The target is an immunity MXAN-0049 protein domain-containing protein from the Myxococcaceae, or possibly one domain of it. Its site is broad, taking in exposed strand edges, neighbouring loops and nonpolar patches on helices. The binder is a 74-residue minibinder. All structures and binding outcomes here come from computation, not measurement.

Target sequence: MNDRLASVFREMAPSDVQLFRATVDGQPDLYHVLNVVRQIRCIDDAACEEVQIRSASEYTERIGEYSSVSGLRIDKSKIGDVRVFRTWGWHSPLIVDDEIKDALEATGIAGGKFEEV

Starting binder: MSKFHPPIFKISLKEGLKILSKFLDDDSKIEVDENDDYREMTIFFNDNFLGEAIMEKDEKGEVKEGYLYNIVIL

Predicted starting complex, target first:
């Protein structure tokens, strides 16, 4: 990937992300690690295909978070002005707004994909 | 709103650990989930999810291979 992907995040969502430069031995390209600094509690449990919630029997500080989510859907009324974020309690989803999706696609990105939520 | 799946970025475990070493300091937390078959590390930097690493074990319980997973490299 090239610097155009990093520039989309840097220019359109500078307060939602951090970018850290990284090099890989034997590869001349400059890469960036993206850290998303927004987390929003917005998973719409009833709208997802399936969710499971951690319970007291799981003995963690993570009680009330998700142990699984399939067919992710979110309550968009919770988002406010945030453009890039992760879903609180189910950590790996990377959510972007439609303008950022369009800008990422315009870079000619290969192998990436988007799912509406 | 869309969930973005970045293109898969494949690097060796050794190179992945070099990249991750910048995030494995006092500002990071690692949650470990481990069994006989693998060790999985969930990595948080400044309380934000950064990514995951999974390390597969051999029959003796030693790490034989490792991968970065769900980390976003651009």
């Amino acid at each position: 990937m090239n610097d155009r992907l990093a520039s989309v995040f840097r220019e359109m969502a500078p307060s939602d992300v951090q970018l850290f430069r990284a090099t890989v031995d034997g590869q001349p390209d400059l890469y960036h690690v993206l850290n998303v600094v927004r987390q929003i509690r917005c998973i719409d449990d009833a709208a997802c295909e399936e969710v499971q919630i951690r319970s007291a029997s799981e003995y963690t500080e993570r009680i009330g978070e998700y142990s699984s989510v399939s067919g992710l859907r979110i309550d968009k009324s919770k988002i406010g002005d945030v453009r890039v974020f992760r879903t609180w309690g189910w950590h790996s989803p990377l959510i972007v707004d439609d303008e950022i999706k369009d800008a990422l696609e315009a870079t000619g990105i290969a192998g990436g994909k988007f799912e509406e939520v | 709103m869309s969930k973005f799946h970045p293109p898969i970025f494949k690097i060796s475990l050794k190179e992945g650990l070099k990249i991750l070493s910048k995030f494995l300091d006092d500002d990071s937390k690692i949650e470990v989930d481990e069994n006989d078959d693998y060790r999985e590390m969930t990595i948080f930097f400044n309380d934000n999810f950064l990514g995951e690493a999974i390390m597969e074990k051999d029959e003796k319980g030693e790490v034989k291979e490792g991968y970065l997973y769900n980390i976003v490299i651009l």

At the outset, the binder's first strand runs between target Val96 and Glu115, making backbone hydrogen bonds on both sides. Its C-terminal tail pairs with target His32 and Leu34, and its helix lies along the target stretch from Phe20 to Asp25.

## Design 1: strands and tail

Lys3Val/Ser12Leu/Phe49Tyr/Ile73Leu is predicted to boost binding, and becomes the running best. Binder Val3 keeps the backbone bond to target Glu115 and the contact with Pro93, but gives up Ile95. Binder Tyr49 and Leu73 meet the same partners as their predecessors, and Leu12 has no lasting target contact. Valine's preference for strands may contribute, but the contacts don't explain the gain.

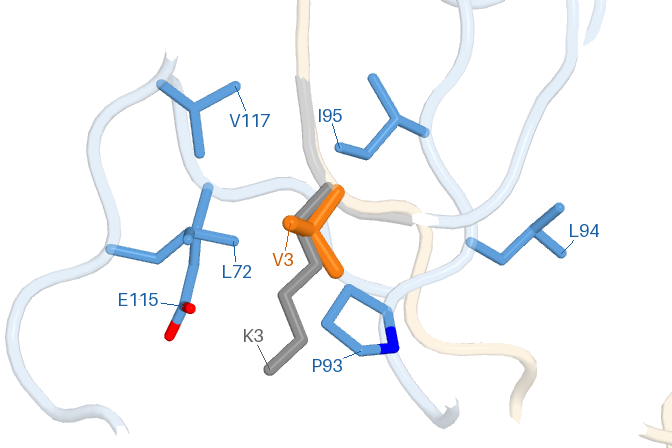
Lys3Val beside target Pro93, Ile95 and Glu115, with the old side chain gray, the new one orange and target residues blue. Dashes in these pictures mark polar contacts in a single prediction; the text follows the consensus of the predictions, so the two can differ.

## Design 2: the first strand

With Ser2Arg/Phe4Ser, predicted affinity falls sharply. Binder Arg2 adds a salt bridge to target Asp98. Binder Phe4, however, had filled a hydrophobic pocket of target Phe9, Leu94, Val96, Leu104, Ile109 and Phe114, and serine reaches only Leu94 and Phe114. Both backbone pairings survive, so the emptied pocket is the likely cost.

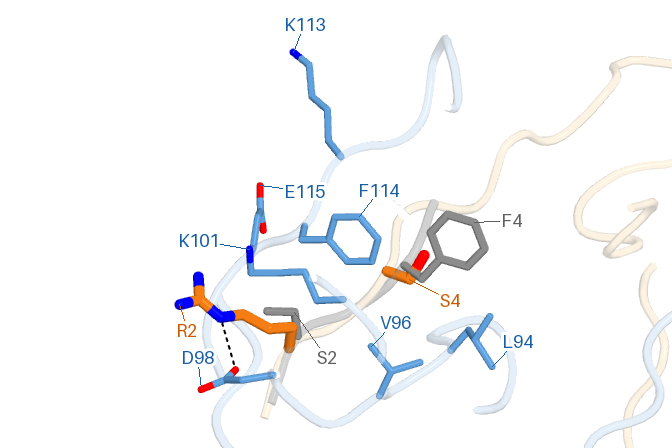
Ser2Arg/Phe4Ser near target Leu94, Val96, Asp98 and Phe114.

## Design 3: near both termini

Val3Tyr/Leu74Glu is expected to hurt. Binder Tyr3 extends its contacts to target Leu72 and Ile95. At the other end, binder Leu74 had nestled against target Leu5, Phe9 and Leu34, whereas glutamate only grazes Asn2 and Leu5. Binder Val72 also loses its pairing with target Leu34. A carboxylate probably suits this greasy patch poorly, loosening the tail.

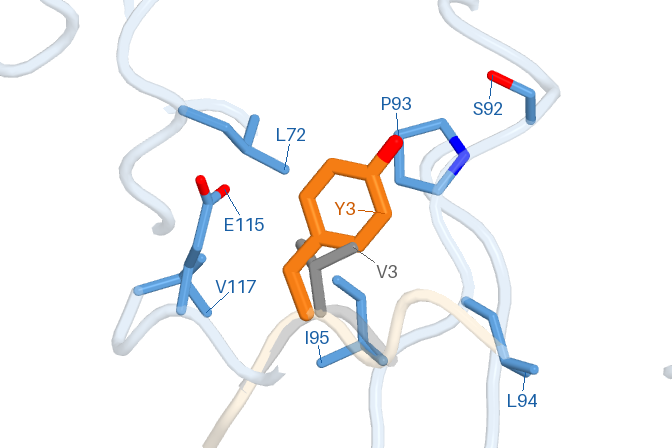
Val3Tyr with target Leu72, Pro93 and Ile95.

## Design 4: the N-terminus and middle strands

Predicted binding is essentially unchanged by Met1Asn/Val32Ile/Asp33Glu/Phe45Tyr, and design 1 stays the running best. Binder Asn1 touches less of the target than methionine but keeps the backbone bonds to Asp98 and Val117. Binder positions 32 and 33 let go of target Tyr59, while Glu33 gains a salt bridge to target Arg54. Binder Tyr45 still rests on target Phe20.

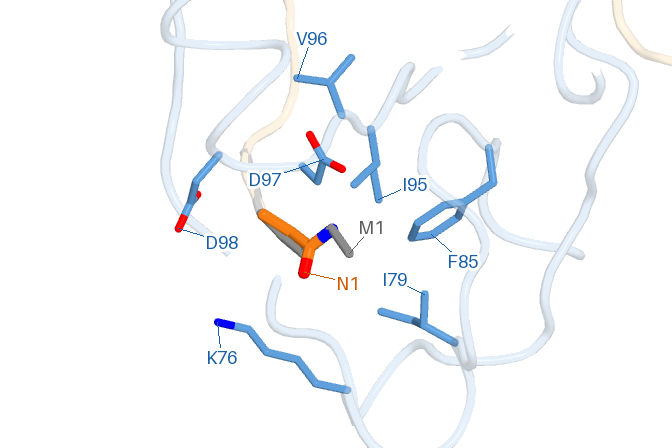
Met1Asn among target Lys76, Ile79, Phe85, Ile95 and Asp98.

## Design 5: two loop positions

Predicted affinity rises with Asp47Gly/Ile71Phe, so both substitutions are carried forward in the new running best. Binder Asp47 had only brushed target Gln39, and glycine makes a backbone hydrogen bond to it, perhaps because the loop can turn more freely. Binder Phe71 comes just within reach of target Val33. Elsewhere, binder Ile8 and Ile11 settle against target Tyr31 and Val24, and binder Glu15 pairs with the backbone of target Asp25. The benefit may lie in this overall seating.

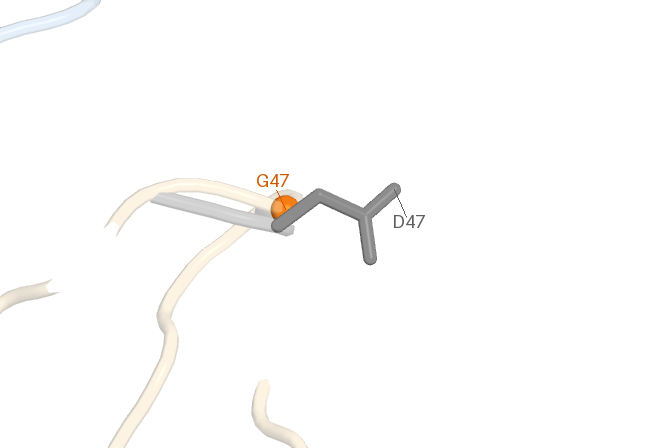
Asp47Gly, with no target residue near enough to be drawn.

## Design 6: the first and third strands

Ser2Tyr/Glu31Met leaves predicted affinity about level. Binder Tyr2 spreads over target Asp98, Lys101, Glu115 and Glu116, an exposed, charged surface where extra coverage may be worth little. Binder Met31 gives up a salt bridge to target Arg62 but also removes a negative charge from beside target Glu61, and these effects may cancel.

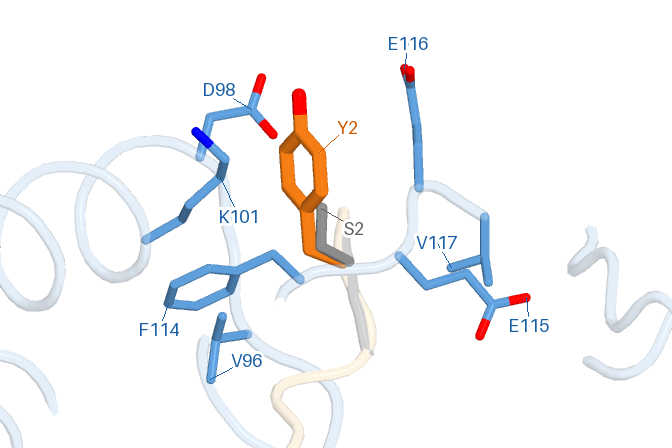
Ser2Tyr against target Asp98, Lys101, Phe114 and Glu116.

## Design 7: across three strands

Predicted binding is weaker for Ser2Trp/Lys29His/Glu31Tyr/Phe45Gly. Binder Trp2 covers much the same surface as tyrosine did and hydrogen bonds to target Asp98. The binder's salt bridges from Lys29 to target Glu61 and from Glu31 to target Arg62 both go, although the new tyrosine hydrogen bonds to Glu61. Binder Gly45 has no side chain to offer target Phe20. These losses plausibly outweigh the additions.

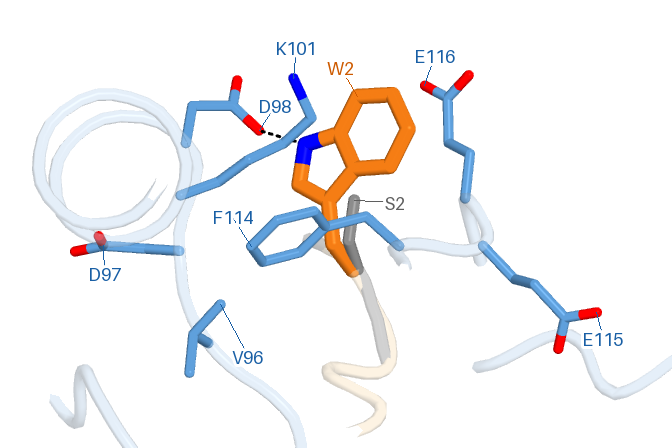
Ser2Trp beside target Asp98, Lys101, Phe114 and Glu115.

## Design 8: the fifth strand and tail

Tyr49Ser/Leu73Met is predicted to diminish binding greatly. Binder Tyr49 had lain against target Arg86, His91 and Ser92, with a backbone bond to Arg86, and serine makes only glancing contact. Binder Met73 actually sits more firmly on target Tyr31 and Val33 than leucine did. Suspicion therefore falls on the missing ring, a flat surface well suited to arginine and histidine neighbours.

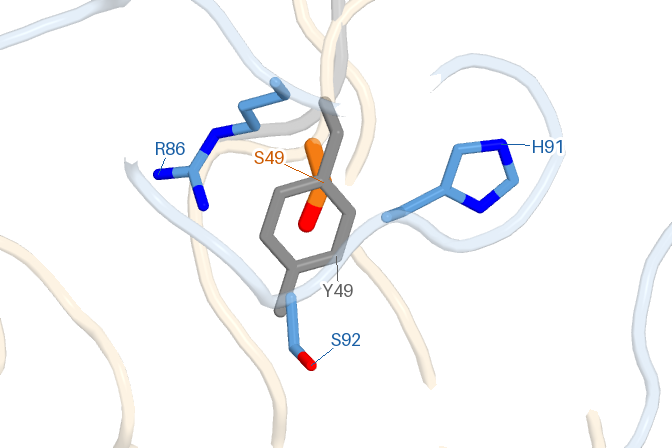
Tyr49Ser facing target Arg86, His91 and Ser92.

## Design 9: the first and second strands

Predicted affinity falls with His5Lys/Ile11Leu. Binder Lys5 keeps the backbone pairing with target Lys113, and exchanges histidine's packing and hydrogen bond with Glu115 for a salt bridge. Binder Leu11 still touches target Val24. The contacts offer no clear cause, though placing one lysine beside another could offset the new ion pair.

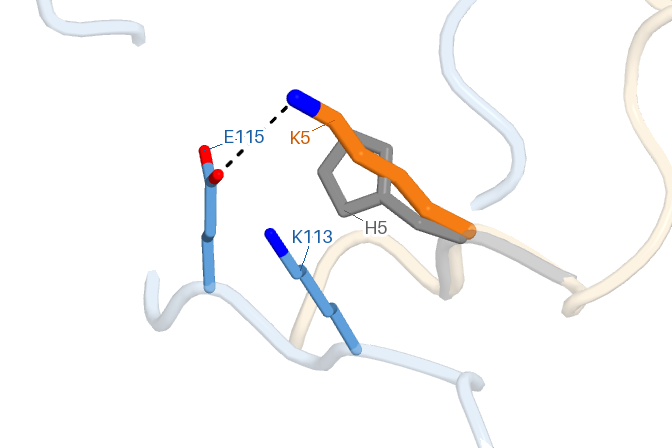
His5Lys with target Lys113 and Glu115.

## Design 10: the helix and fourth strand

Phe23Asp/Phe44Thr is expected to hurt badly. Binder Phe23 had covered target Phe20 and Val33; aspartate instead lies by Arg21 and Ala22 and hydrogen bonds to the Thr23 backbone. Binder Thr44 loses the ring's contacts with target Arg62 and His91. Two aromatic surfaces vanish together, so either could account for the drop.

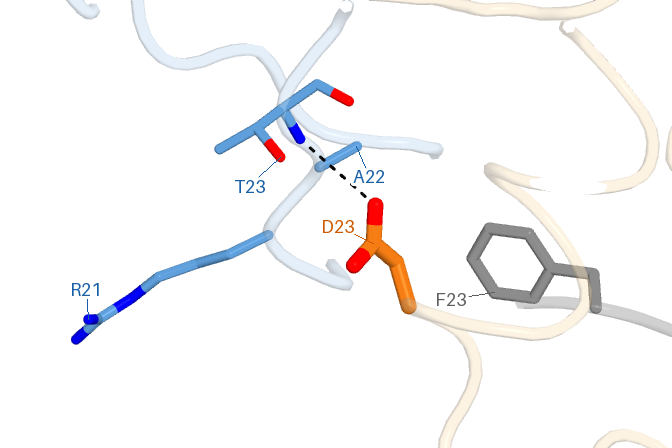
Phe23Asp near target Arg21, Ala22 and Thr23, with the old binder laid onto the new pose.

## Design 11: the fourth strand and C-terminus

Predicted binding is far weaker with Phe45Val/Leu74Met. Binder Val45 no longer reaches target Phe20 and merely skims Asn35. Binder Met74 retains all of leucine's partners and adds target Ala6. The lost ring contact is the more visible explanation, although a flexible methionine may carry its own cost.

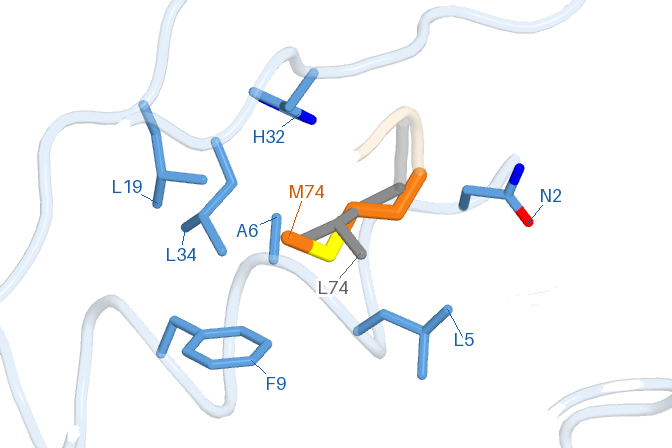
Leu74Met among target Leu5, Ala6, Phe9 and Leu34.

## Design 12: a lysine and a phenylalanine

For Lys18His/Phe45Gln, predicted affinity drops steeply. Binder His18 does not maintain lysine's salt bridge to target Asp25, and binder Gln45 leaves target Phe20. Glycine, valine and glutamine at position 45 have each accompanied a predicted loss, while tyrosine has not. That suggests a need for an aromatic ring, though no design isolates it.

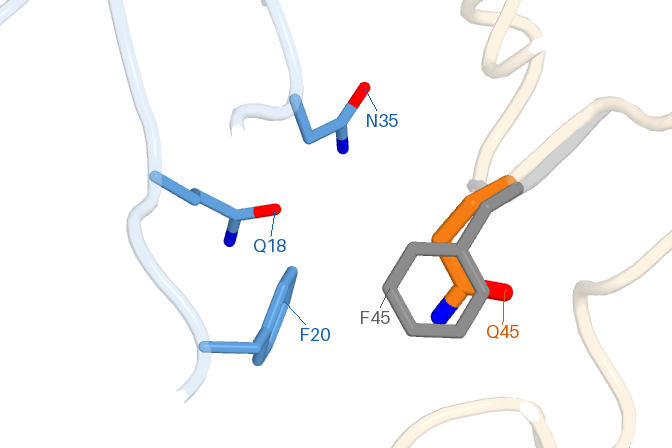
Phe45Gln near target Gln18, Phe20 and Asn35.

## Design 13: the helix and fifth strand

Phe23Ile/Tyr49Glu is predicted to diminish binding substantially. Binder Ile23 still meets target Phe20 and Val33, if with a smaller side chain. Binder Glu49 hydrogen bonds to target His91 but loses Arg86 and Ser92, and forms no salt bridge with the arginine. As with serine, a polar group seems a poor replacement for the ring.

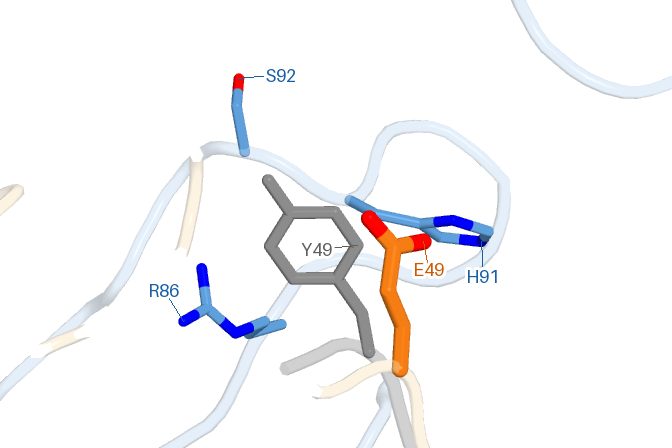
Tyr49Glu beside target Arg86, His91 and Ser92.

## Design 14: two small side chains

Ser2Thr/Ile8Val makes no appreciable difference to predicted binding, and design 5 remains the running best. Binder Thr2 preserves the backbone pairing with target Val96 and adds contact with Lys101 and Glu115. The shorter binder Val8 slips off target Tyr31. Either both effects are minor or they balance.

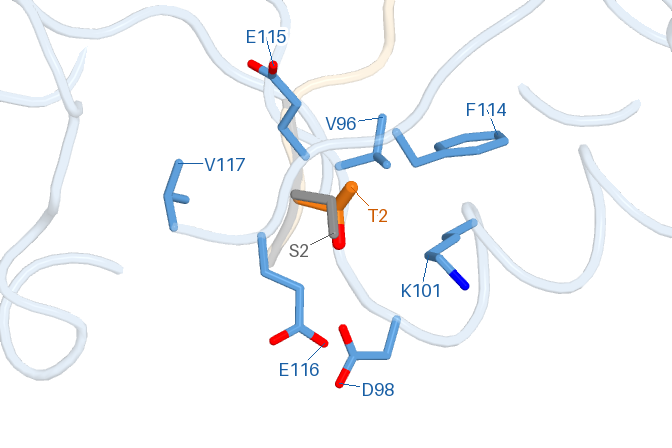
Ser2Thr with target Val96, Lys101, Phe114 and Glu115.

## Design 15: loop, helix and tail

Predicted affinity falls a long way with Pro7Ser/Lys14Asn/Lys18Arg/Leu73Ile. Binder Pro7 had fitted against the target loop from Ile109 to Gly112, and serine retains only a hydrogen bond to the Ala110 backbone. Binder Arg18 keeps the salt bridge to target Asp25, Asn14 loses a faint contact with it, and Ile73 leans on target Tyr31. Losing proline's snug, rigid ring is a plausible cause.

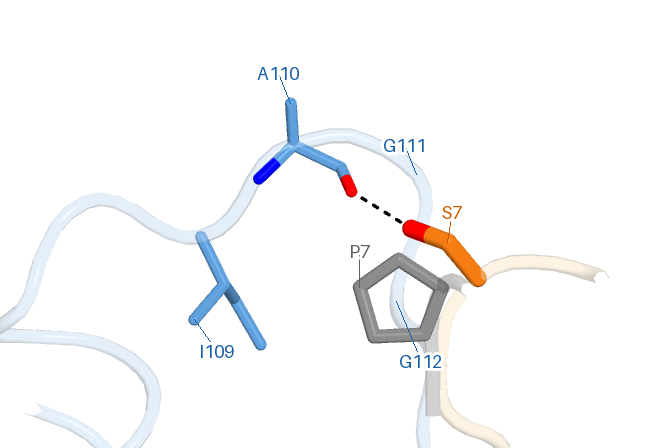
Pro7Ser along target Ile109, Ala110, Gly111 and Gly112.

## Design 16: four polar replacements

Met1Gln/His5Thr/Glu15Ser/Phe45Tyr is expected to neither help nor hurt. Binder Gln1 and Thr5 shed side-chain contacts, including histidine's bond to target Glu115, yet they and Ser15 keep their backbone hydrogen bonds. The main chain may do most of the work at these positions. Binder Tyr45 is tolerated again, despite only light contact with target Phe20 this time.

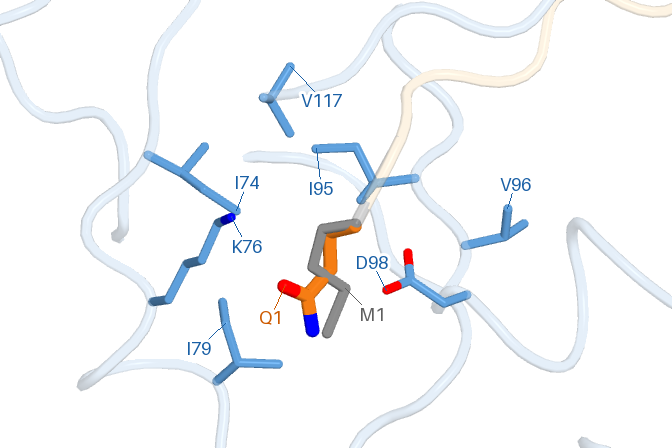
Met1Gln near target Ile74, Ile95, Asp98 and Val117.

## Design 17: the helix and tail

Predicted binding is much weaker after Glu15Asp/Lys18Ile/Asn70His/Leu74Phe. Binder Asp15 and Ile18 lose the backbone bond and the salt bridge to target Asp25, respectively, while His70 stays as peripheral as asparagine. Binder Phe74 keeps leucine's contacts and adds target Asn2, Ala6 and Leu19. Releasing Asp25 may be the main cost, though the larger ring could also crowd its pocket.

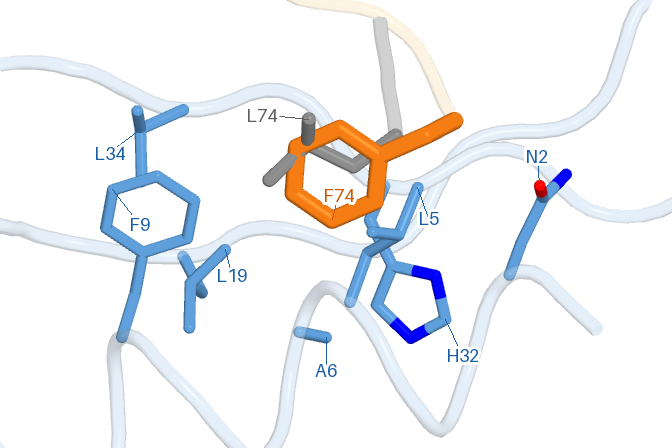
Leu74Phe among target Asn2, Leu5, Phe9, Leu19 and Leu34.

## Design 18: the first strand and helix

Val3Ala/Lys14Glu is expected to hurt severely. Binder Ala3 keeps its backbone bond to target Glu115 but loses Pro93, and alanine favors strands less than valine does. Binder Glu14 reverses a charge near target Asp25, and the helix loses its hydrogen bonds to the backbones of target Asp25 and Arg21. Repulsion may contribute, but the two substitutions cannot be separated.

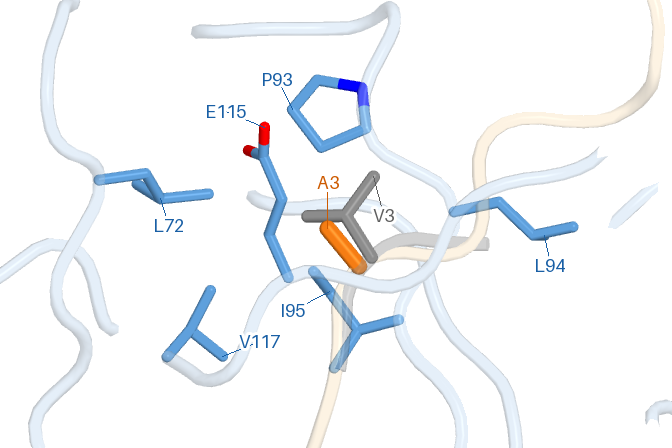
Val3Ala beside target Pro93, Ile95 and Glu115.

## The overall best

Design 5 is the best of the run, with a confidently modelled interface and far stronger predicted binding than the starting binder. It carries Lys3Val/Ser12Leu/Asp47Gly/Phe49Tyr/Ile71Phe/Ile73Leu.

Final binder: MSVFHPPIFKILLKEGLKILSKFLDDDSKIEVDENDDYREMTIFFNGNYLGEAIMEKDEKGEVKEGYLYNFVLL

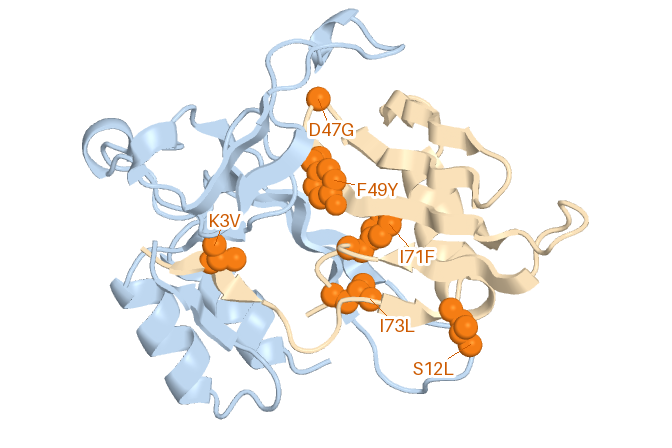
The whole final complex, with the target pale blue, the binder pale orange and side chains that differ from the start as orange spheres.

## What this target wants

Every design changes several residues, so preferences at single positions are inferences. The predictions favor a binder that pairs its backbone with the target at both ends and covers the nonpolar patches between. At the N-terminal end, that means valine at binder position 3, a large hydrophobic residue such as Phe4 in the pocket around target Leu94 and Phe114, and Pro7 against the adjoining loop. At the C-terminal end, leucine is the best-supported choice for position 74, beside target Leu5, Phe9 and Leu34.

In between, the predictions favor aromatic rings at binder positions 23 and 45, around target Phe20, and at 44 and 49, around target His91. They also favor keeping binder Lys14 and Lys18 near target Asp25, along with the combination of Gly47 and Phe71. Binder positions 1 and 2 are more forgiving while their backbone bonds hold. Avoid trading the rings for small or polar side chains, placing acids against nonpolar patches or near target Asp25, and assuming that an added salt bridge or a bulkier side chain will raise predicted affinity.